Designing a minibinder against proline dehydrogenase 2

The target is proline dehydrogenase 2 from Bacillales, and the sequence used here may represent just one domain of the protein. The site spans a helical surface, a set of strands and the loops around them, offering a mix of hydrophobic, polar and charged side chains.

Target sequence: MNSKIDVDENFKKIIKTHLLKGNYTAIASHDEAMINYTKELVKEHGIASNQFEFQMLFGIREELQRQLVKEGYKSVFMSHMGLIGMVIL

Starting binder, 92 residues: QDFDFSGFAAFALETDNEEIRDGIMQMAALVRGSLRSGEDDIDEILLDYLAPYPPDIRRELMERAIRALRETGDPKLERVARELERQLRAEQ

Co-folded model of the target and the binder:
């Protein structure tokens, strides 16, 4: 439980560092809090939509996946068979 | 070119442990972003990500990442896997 908090805070730091450097950044998370953190970060710093993507496992948190597609975020869906699809709006 | 990350996804789907699953996927995302950005220090990026994990979980994540990186067949990722393996052995 406590390790999850430390891991999540560290991942947020890494995401922020890479986005602010101008790196292409992939955010792999099924956690709505992590996704919302990313949304707020890109809005705050004016990060271009082509600089990042969300990544999710196919079949996990499907409602969250559908919402991200509806909102127009670049999302990559993966399975053990590889890349299933990418939604770019 | 996109690299085949199916090894990471397969390992993530084989566990019931959400912390291990999420860690595997987050490492895969860091590798993907780093390759597209031209980063040379992918092993250091992964070790920085892994630093807050408890030792037993960190070891499992490193072992799974090493296998997945080697399965890609990419010489750069094989080098990353070797550096992770050296760190793993130094910690024992």
């Amino acid at each position: 439980m406590n390790s999850k908090i430390d891991v999540d805070e560290n991942f947020k730091k890494i995401i922020k560092t890479h986005l602010l450097k101008g790196n292409y950044t992939a955010i792999a998370s099924h956690d709505e809090a992590m996704i919302n953190y990313t949304k707020e970060l890109v809005k705050e710093h004016g990060i271009a939509s082509n600089q990042f993507e969300f990544q999710m496992l196919f079949g996990i948190r499907e409602e969250l996946q559908r919402q991200l597609v509806k909102e127009g975020y670049k999302s990559v869906f993966m399975s053990h068979m590889g890349l299933i699809g990418m939604v770019i709006l | 070119q996109d690299f085949d990350f199916s090894g990471f996804a397969a390992f993530a789907l084989e566990t019931d442990n959400e912390e291990i699953r999420d860690g595997i996927m987050q490492m895969a995302a860091l590798v993907r972003g780093s390759l597209r950005s031209g980063e040379d220090d992918i092993d250091e990026i992964l070790l920085d990500y892994l630093a807050p994990y408890p030792p037993d979980i960190r070891r499992e994540l490193m072992e799974r990442a090493i296998r997945a990186l080697r399965e890609t067949g990419d010489p750069k990722l094989e080098r990353v896997a070797r550096e992770l393996e050296r760190q793993l052995r130094a910690e024992q």

All structures here are models, and every verdict on whether binding rises, falls or holds steady comes from computation, not measurement. Each variant is built on the incumbent, the best design so far, and compared with it. The starting binder is the first incumbent.

1. What does L30A do in the binder's second helix? Predicted binding is greatly reduced. The leucine rests against target F11, whereas alanine makes no lasting contact. Binder Q26 also lets go of target A28, and binder Y49 of target V7, suggesting that the shorter side chain unsettles the surrounding fit.

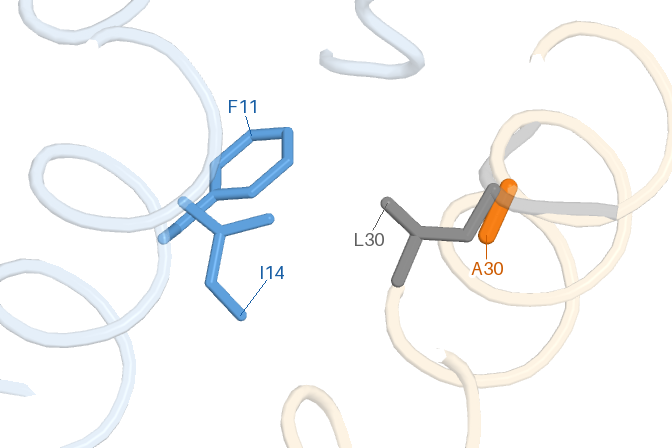
L30A beside target F11 and I14, with the old side chain gray, the new one orange and target residues blue. In every panel, a dashed line is a polar contact in that particular model; the discussion ignores those that don't recur across predictions.

2. How does A29Y/P52H fare? It scores far below the incumbent. Binder A29 originally lies against target A26 and A28, while the loop residue P52 meets target D6, V7 and N10. The variant cannot be placed reliably on the target. Crowding by tyrosine is plausible, but so is a cost from losing the rigid proline.

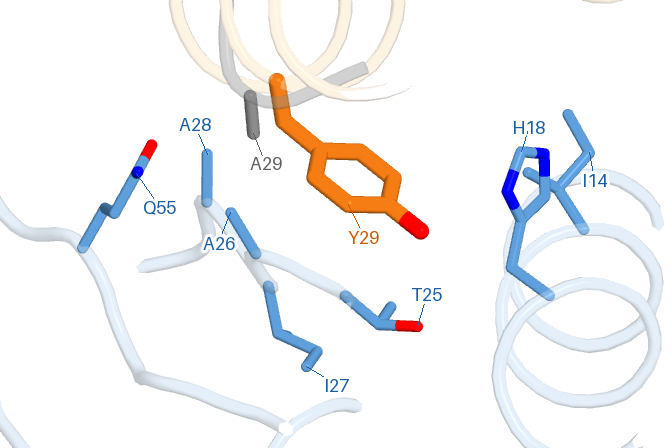
A29Y with target residues including A26, A28 and Q55.

3. What follows from Q26V/E39T? The pair is predicted to diminish binding. Valine keeps the glutamine's contact with target F11 but not its hydrogen bond to the backbone of target A28. In the binder's loop, threonine gives up a salt bridge to target K21 and a hydrogen bond to target N23. Either polar loss could contribute.

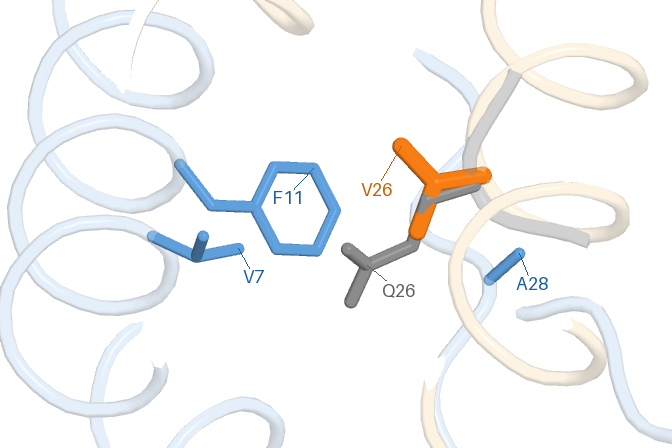
Q26V near target V7, F11 and A28.

4. Where does M25W, in the second helix, rank? It ranks lower. Methionine lies on target L57 and M78. Tryptophan keeps both, adds target A28, Q55 and M56, and hydrogen bonds to the Q55 backbone, while binder R32 stops nestling against target E53. The added contacts do not explain the drop, though the rigid ring may fit less comfortably than a flexible chain.

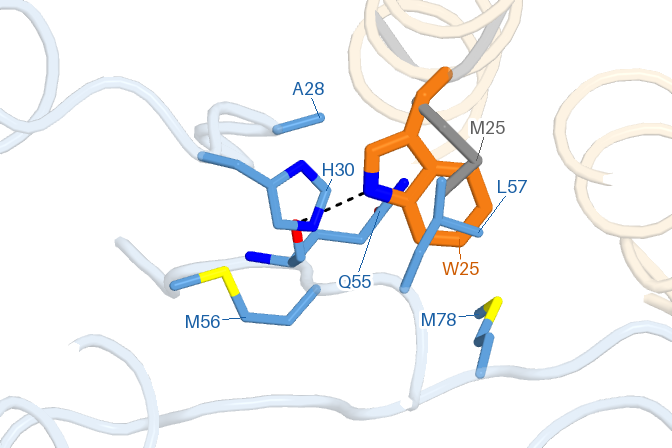
M25W among target A28, Q55, M56, L57 and M78.

5. What happens with R36W, further along that helix? Predicted binding falls sharply. Tryptophan sits against target Y24, as arginine does, and removes a positive charge near target K74, but it cannot form the salt bridge with target E53. Binder L30, R32 and Y49 also lose contacts, so the ring's bulk may matter as well as the missing charge.

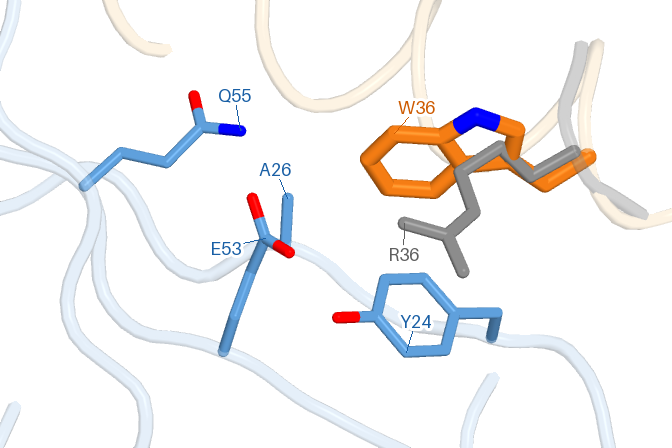
R36W next to target Y24, A26, E53 and Q55.

6. Does E39L/Y49T alter the ranking? Predicted binding is essentially unchanged, and the incumbent stays. Leucine trades the glutamate's polar bonds for packing against target N23. Threonine, in the third helix, keeps a backbone hydrogen bond to target N10 but loses the ring's contacts with target V7, F11 and I14. New contacts elsewhere, including binder A12 with target L57, may compensate.

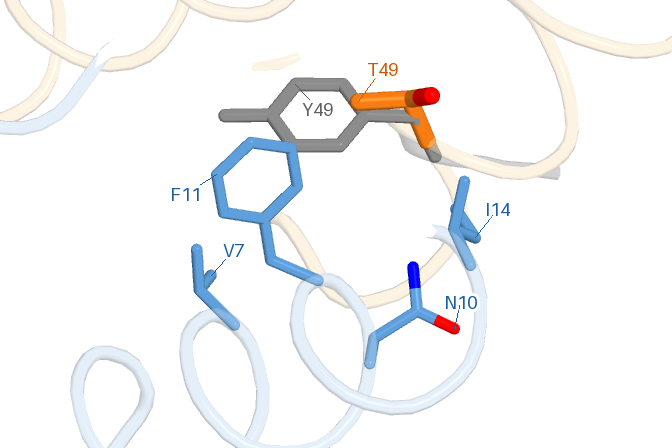
Y49T facing target V7, N10, F11 and I14.

7. What comes of A10L/M25L/A29D? This variant ranks much lower. In the incumbent, these binder positions meet target H80, L57/M78 and A26/A28, respectively; the variant has no dependable modelled placement. A carboxylate pressed against two alanines could be costly, although neither leucine substitution can be cleared.

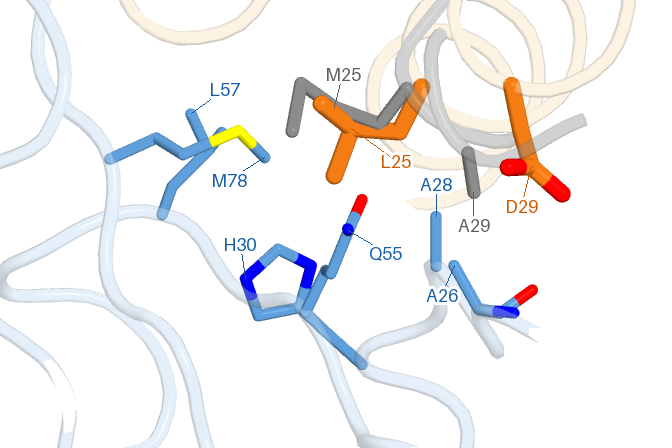
M25L/A29D with target A26, A28, L57 and M78.

8. How does R32K/R36M/E39W compare? It scores below the incumbent. Lysine preserves the salt bridge from binder position 32 to target E53. Methionine stays on target Y24 but forfeits the other bridge to E53, and tryptophan exchanges its predecessor's polar bonds for contact with target H18 and N23. The lost charge pairs may outweigh the new packing.

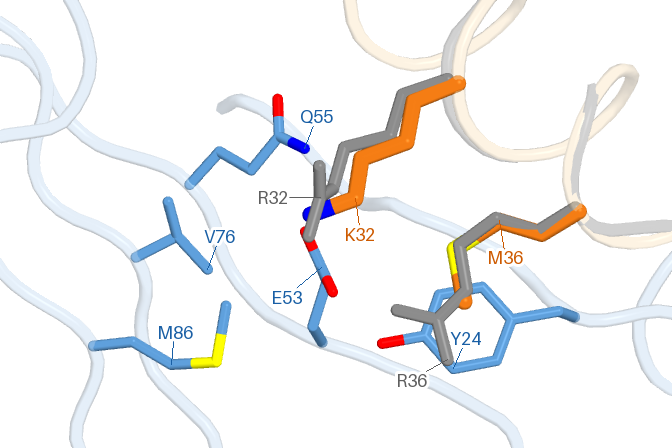
R32K/R36M near target Y24, E53 and Q55.

9. What is the effect of L30K? It is predicted to diminish binding severely. The leucine's contact with target F11 gives way to a complex whose arrangement is uncertain. A likely reason is that a charged amine is hard to accommodate on this hydrophobic patch.

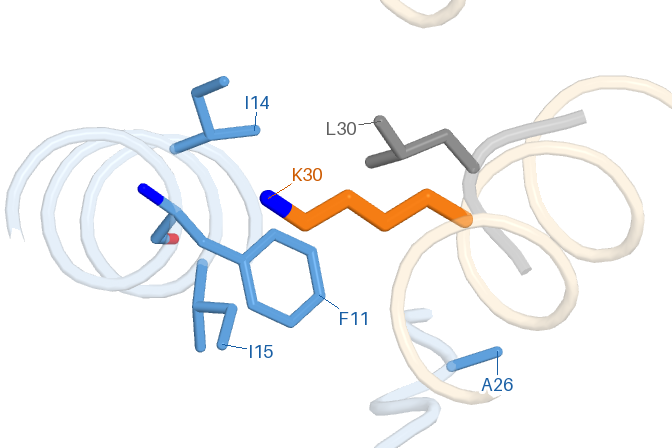
L30K, overlaid on the earlier design's pose, with target F11, I14, I15 and A26.

10. Where does S37Q/D48F land? It ranks far lower. Glutamine still touches target N23 but lacks serine's hydrogen bond to the backbone of target Y24, and binder E39 loses its salt bridge. Phenylalanine keeps the backbone bond to target N10 and adds packing on target N10 and I14. The short serine may suit its spot better, but the substitutions are not tested separately.

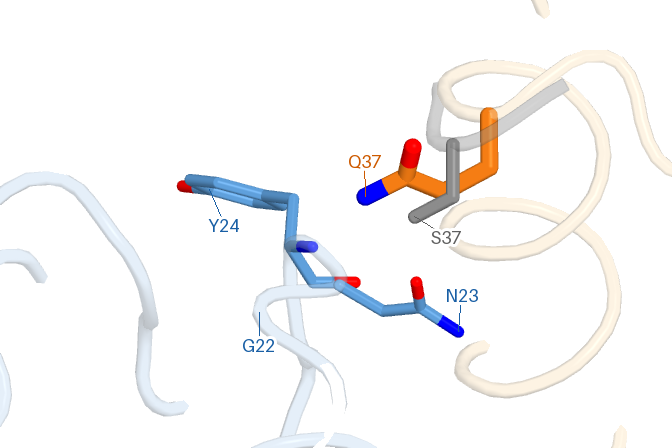
S37Q beside target G22, N23 and Y24.

11. What does S6T/A9Y/I45V bring? Predicted binding is reduced. In the first helix, threonine loses serine's glancing contact with the target's H80 loop, while tyrosine reaches target M78 and binder F5 leaves it. Valine, like isoleucine, meets target H18. The tyrosine may merely displace an existing contact, though its share of the decline is unknown.

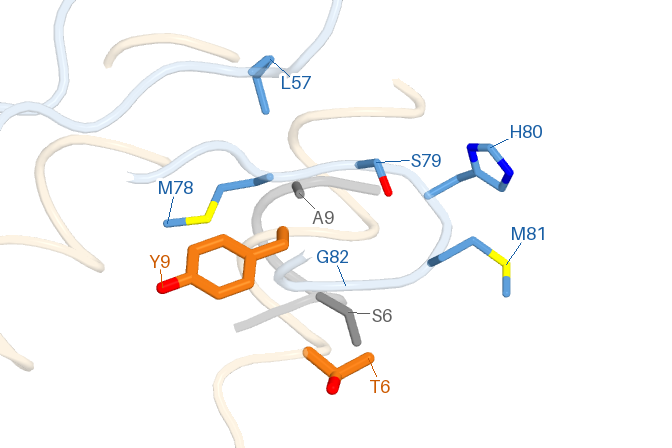
A9Y/S6T near target L57, M78, S79 and H80.

12. How does A10V/Y49F/P52N perform? It scores well below the incumbent, a large drop. Valine only grazes target H80, and phenylalanine keeps target F11 and I14 but misses V7. Asparagine gains a hydrogen bond to the backbone of target D6 while losing proline's contact with target N10. A looser binder loop is one possible cause among several.

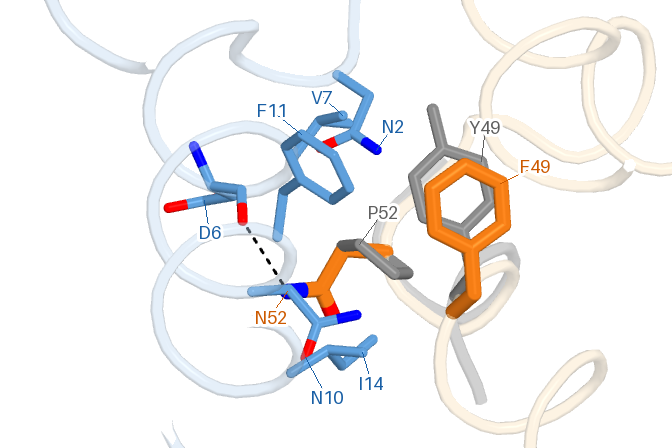
Y49F/P52N with target D6, V7, N10, F11 and I14.

13. What about L30H? Predicted binding stays about level, so the incumbent is retained. Histidine leaves target F11 for target H18 and T25, and the binder adopts a different pose. Leucine is thus not the only workable residue, but this result does not show that histidine fits the original arrangement.

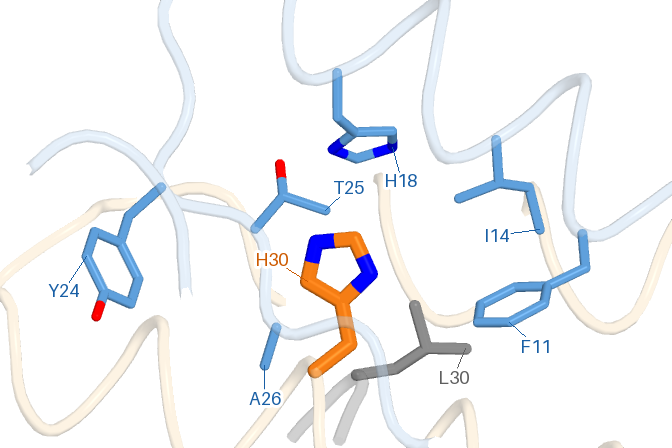
L30H among target F11, I14, H18 and T25.

14. What does A29G do in the second helix? Predicted binding is improved, and this variant becomes the incumbent. Alanine presses on target A26 and A28, whereas glycine just brushes them and target Q55. Binder Q26 loses its contacts with target A28, and binder L30 its contact with target F11, so added contacts cannot explain the gain. Removing the methyl may relieve crowding, consistent with the poor showing of variants carrying tyrosine or aspartate here.

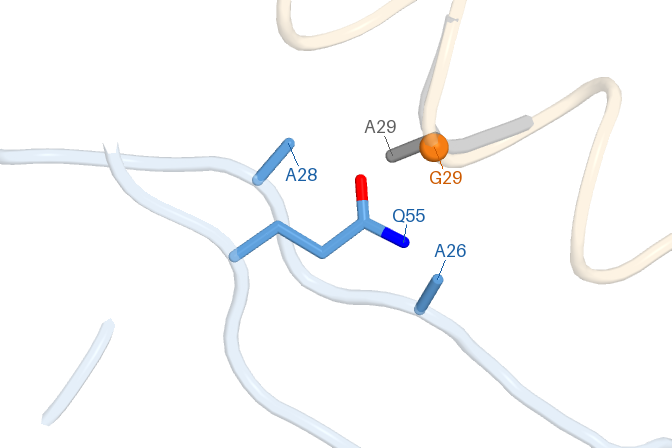
A29G opposite target A26, A28 and Q55.

15. How does F5W/P52I fare on this background? It ranks far below the incumbent. Tryptophan meets target Q55 and M78, just as phenylalanine now does. Isoleucine loses proline's contact with target D6, and binder D48 and Y49 both lose their backbone hydrogen bonds to target N10. That pattern points toward a disturbed loop and third helix, without excluding the tryptophan.

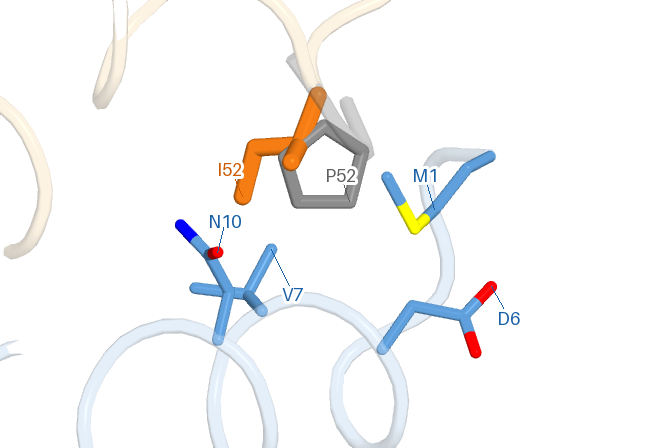
P52I near target M1, D6, V7 and N10.

16. What results from F5Q/Y49F? The pair is predicted to boost binding and is carried forward. Glutamine hydrogen bonds to target Q55 and touches target L83, while phenylalanine preserves the tyrosine's contacts with target N10, F11 and I14. Binder M25 gains contacts with target A28, H30 and M56, although binder R36 loses its salt bridge. The new hydrogen bond may help, but neither substitution is isolated.

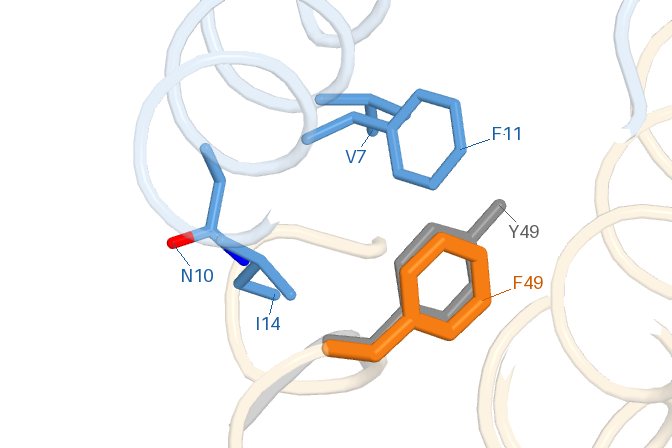
Y49F against target V7, N10, F11 and I14.

17. Does A10R, in the first helix, make a difference? It scores about even with the incumbent and is not adopted. Alanine now has no consistent target contact, and arginine only skims target H80, apparently too lightly to matter.

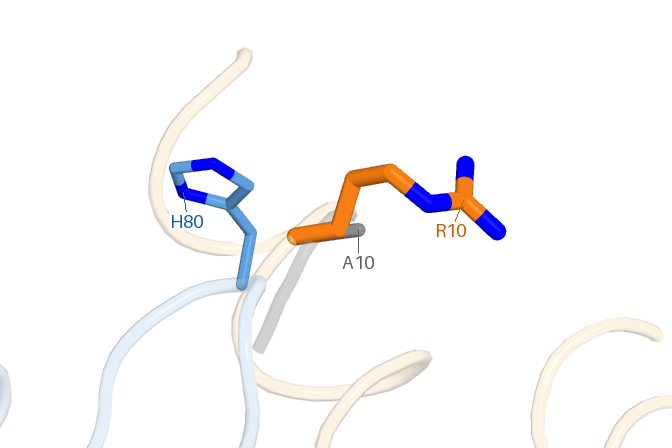
A10R with target H80.

18. What is the outcome of R21M/R32N? Predicted binding is reduced. Methionine keeps target L57 but loses target I60. Asparagine touches target A26 and abandons the salt bridge to target E53, which binder R36 takes up again. That replacement, and the removal of a like charge near target K74, seem insufficient to offset what the two arginines provide.

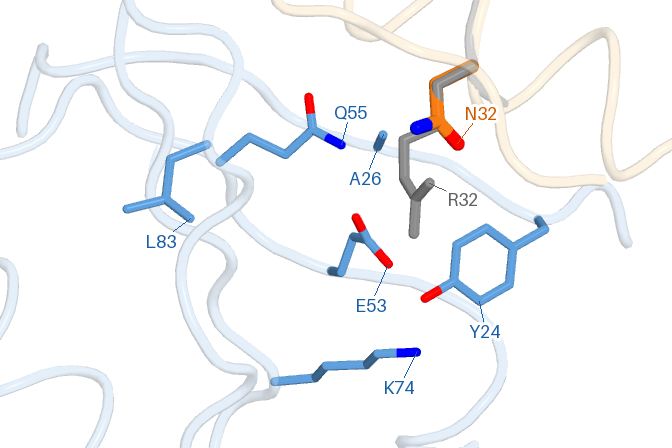
R32N near target A26, E53, K74 and L83.

19. How does A10R/D22E/E39L compare? It ranks higher and takes over as incumbent. Arginine now rests on target H80, and leucine replaces polar bonds with packing on target N23. Aspartate at binder position 22 hardly reaches target H30, but glutamate, one carbon longer, hydrogen bonds to target S29 and H30, including the H30 backbone. That reach is a plausible source of the gain, since A10R alone is neutral, but D22E is never tested by itself.

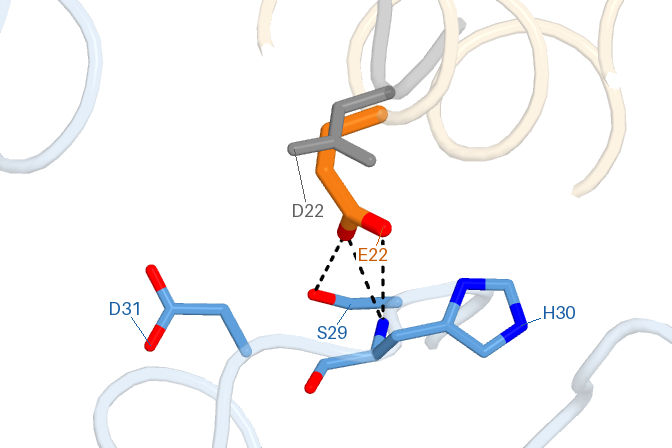
D22E alongside target S29, H30 and D31.

The best design overall carries F5Q/A10R/D22E/A29G/E39L/Y49F. It scores far above the starting binder, and its interface is predicted with confidence.

Final binder: QDFDQSGFARFALETDNEEIREGIMQMAGLVRGSLRSGLDDIDEILLDFLAPYPPDIRRELMERAIRALRETGDPKLERVARELERQLRAEQ

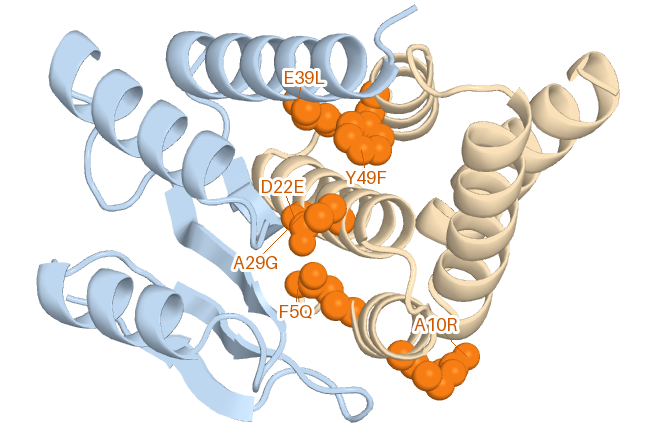
The whole final complex, with the target pale blue, the binder pale orange and side chains that differ from the start as orange spheres.

What, then, does this target want from a binder? Over its strands, the predictions favor minimal bulk at binder position 29, where glycine is the only substitution to help on its own, and flexible methionine at 25 against target A28, M56 and L57. Binder L13 also covers target L57 and H80. Along the target's helical surface, they favor an aromatic ring at binder position 49 on target F11 and I14, though a threonine variant holds level, and proline at 52 beside target D6, V7 and N10. Leucine remains the safest choice at binder position 30, even without steady contact in the final model.

Around these, the favored design uses polar groups of suitable reach: binder Q5 to target Q55, binder E22 to target S29 and H30, binder S37 to the target Y24 backbone, and positive binder R32 to target E53. Binder Q26 and R36 lie on target F11 and Y24, respectively, while position 39 tolerates leucine against target N23.

The predictions argue against tryptophan at binder positions 25 and 36, and alanine or lysine at 30. Less certainly, because the evidence comes from combined substitutions, they disfavor enlarging position 29 or replacing S37 or P52. Extra contacts alone do not reliably improve predicted binding.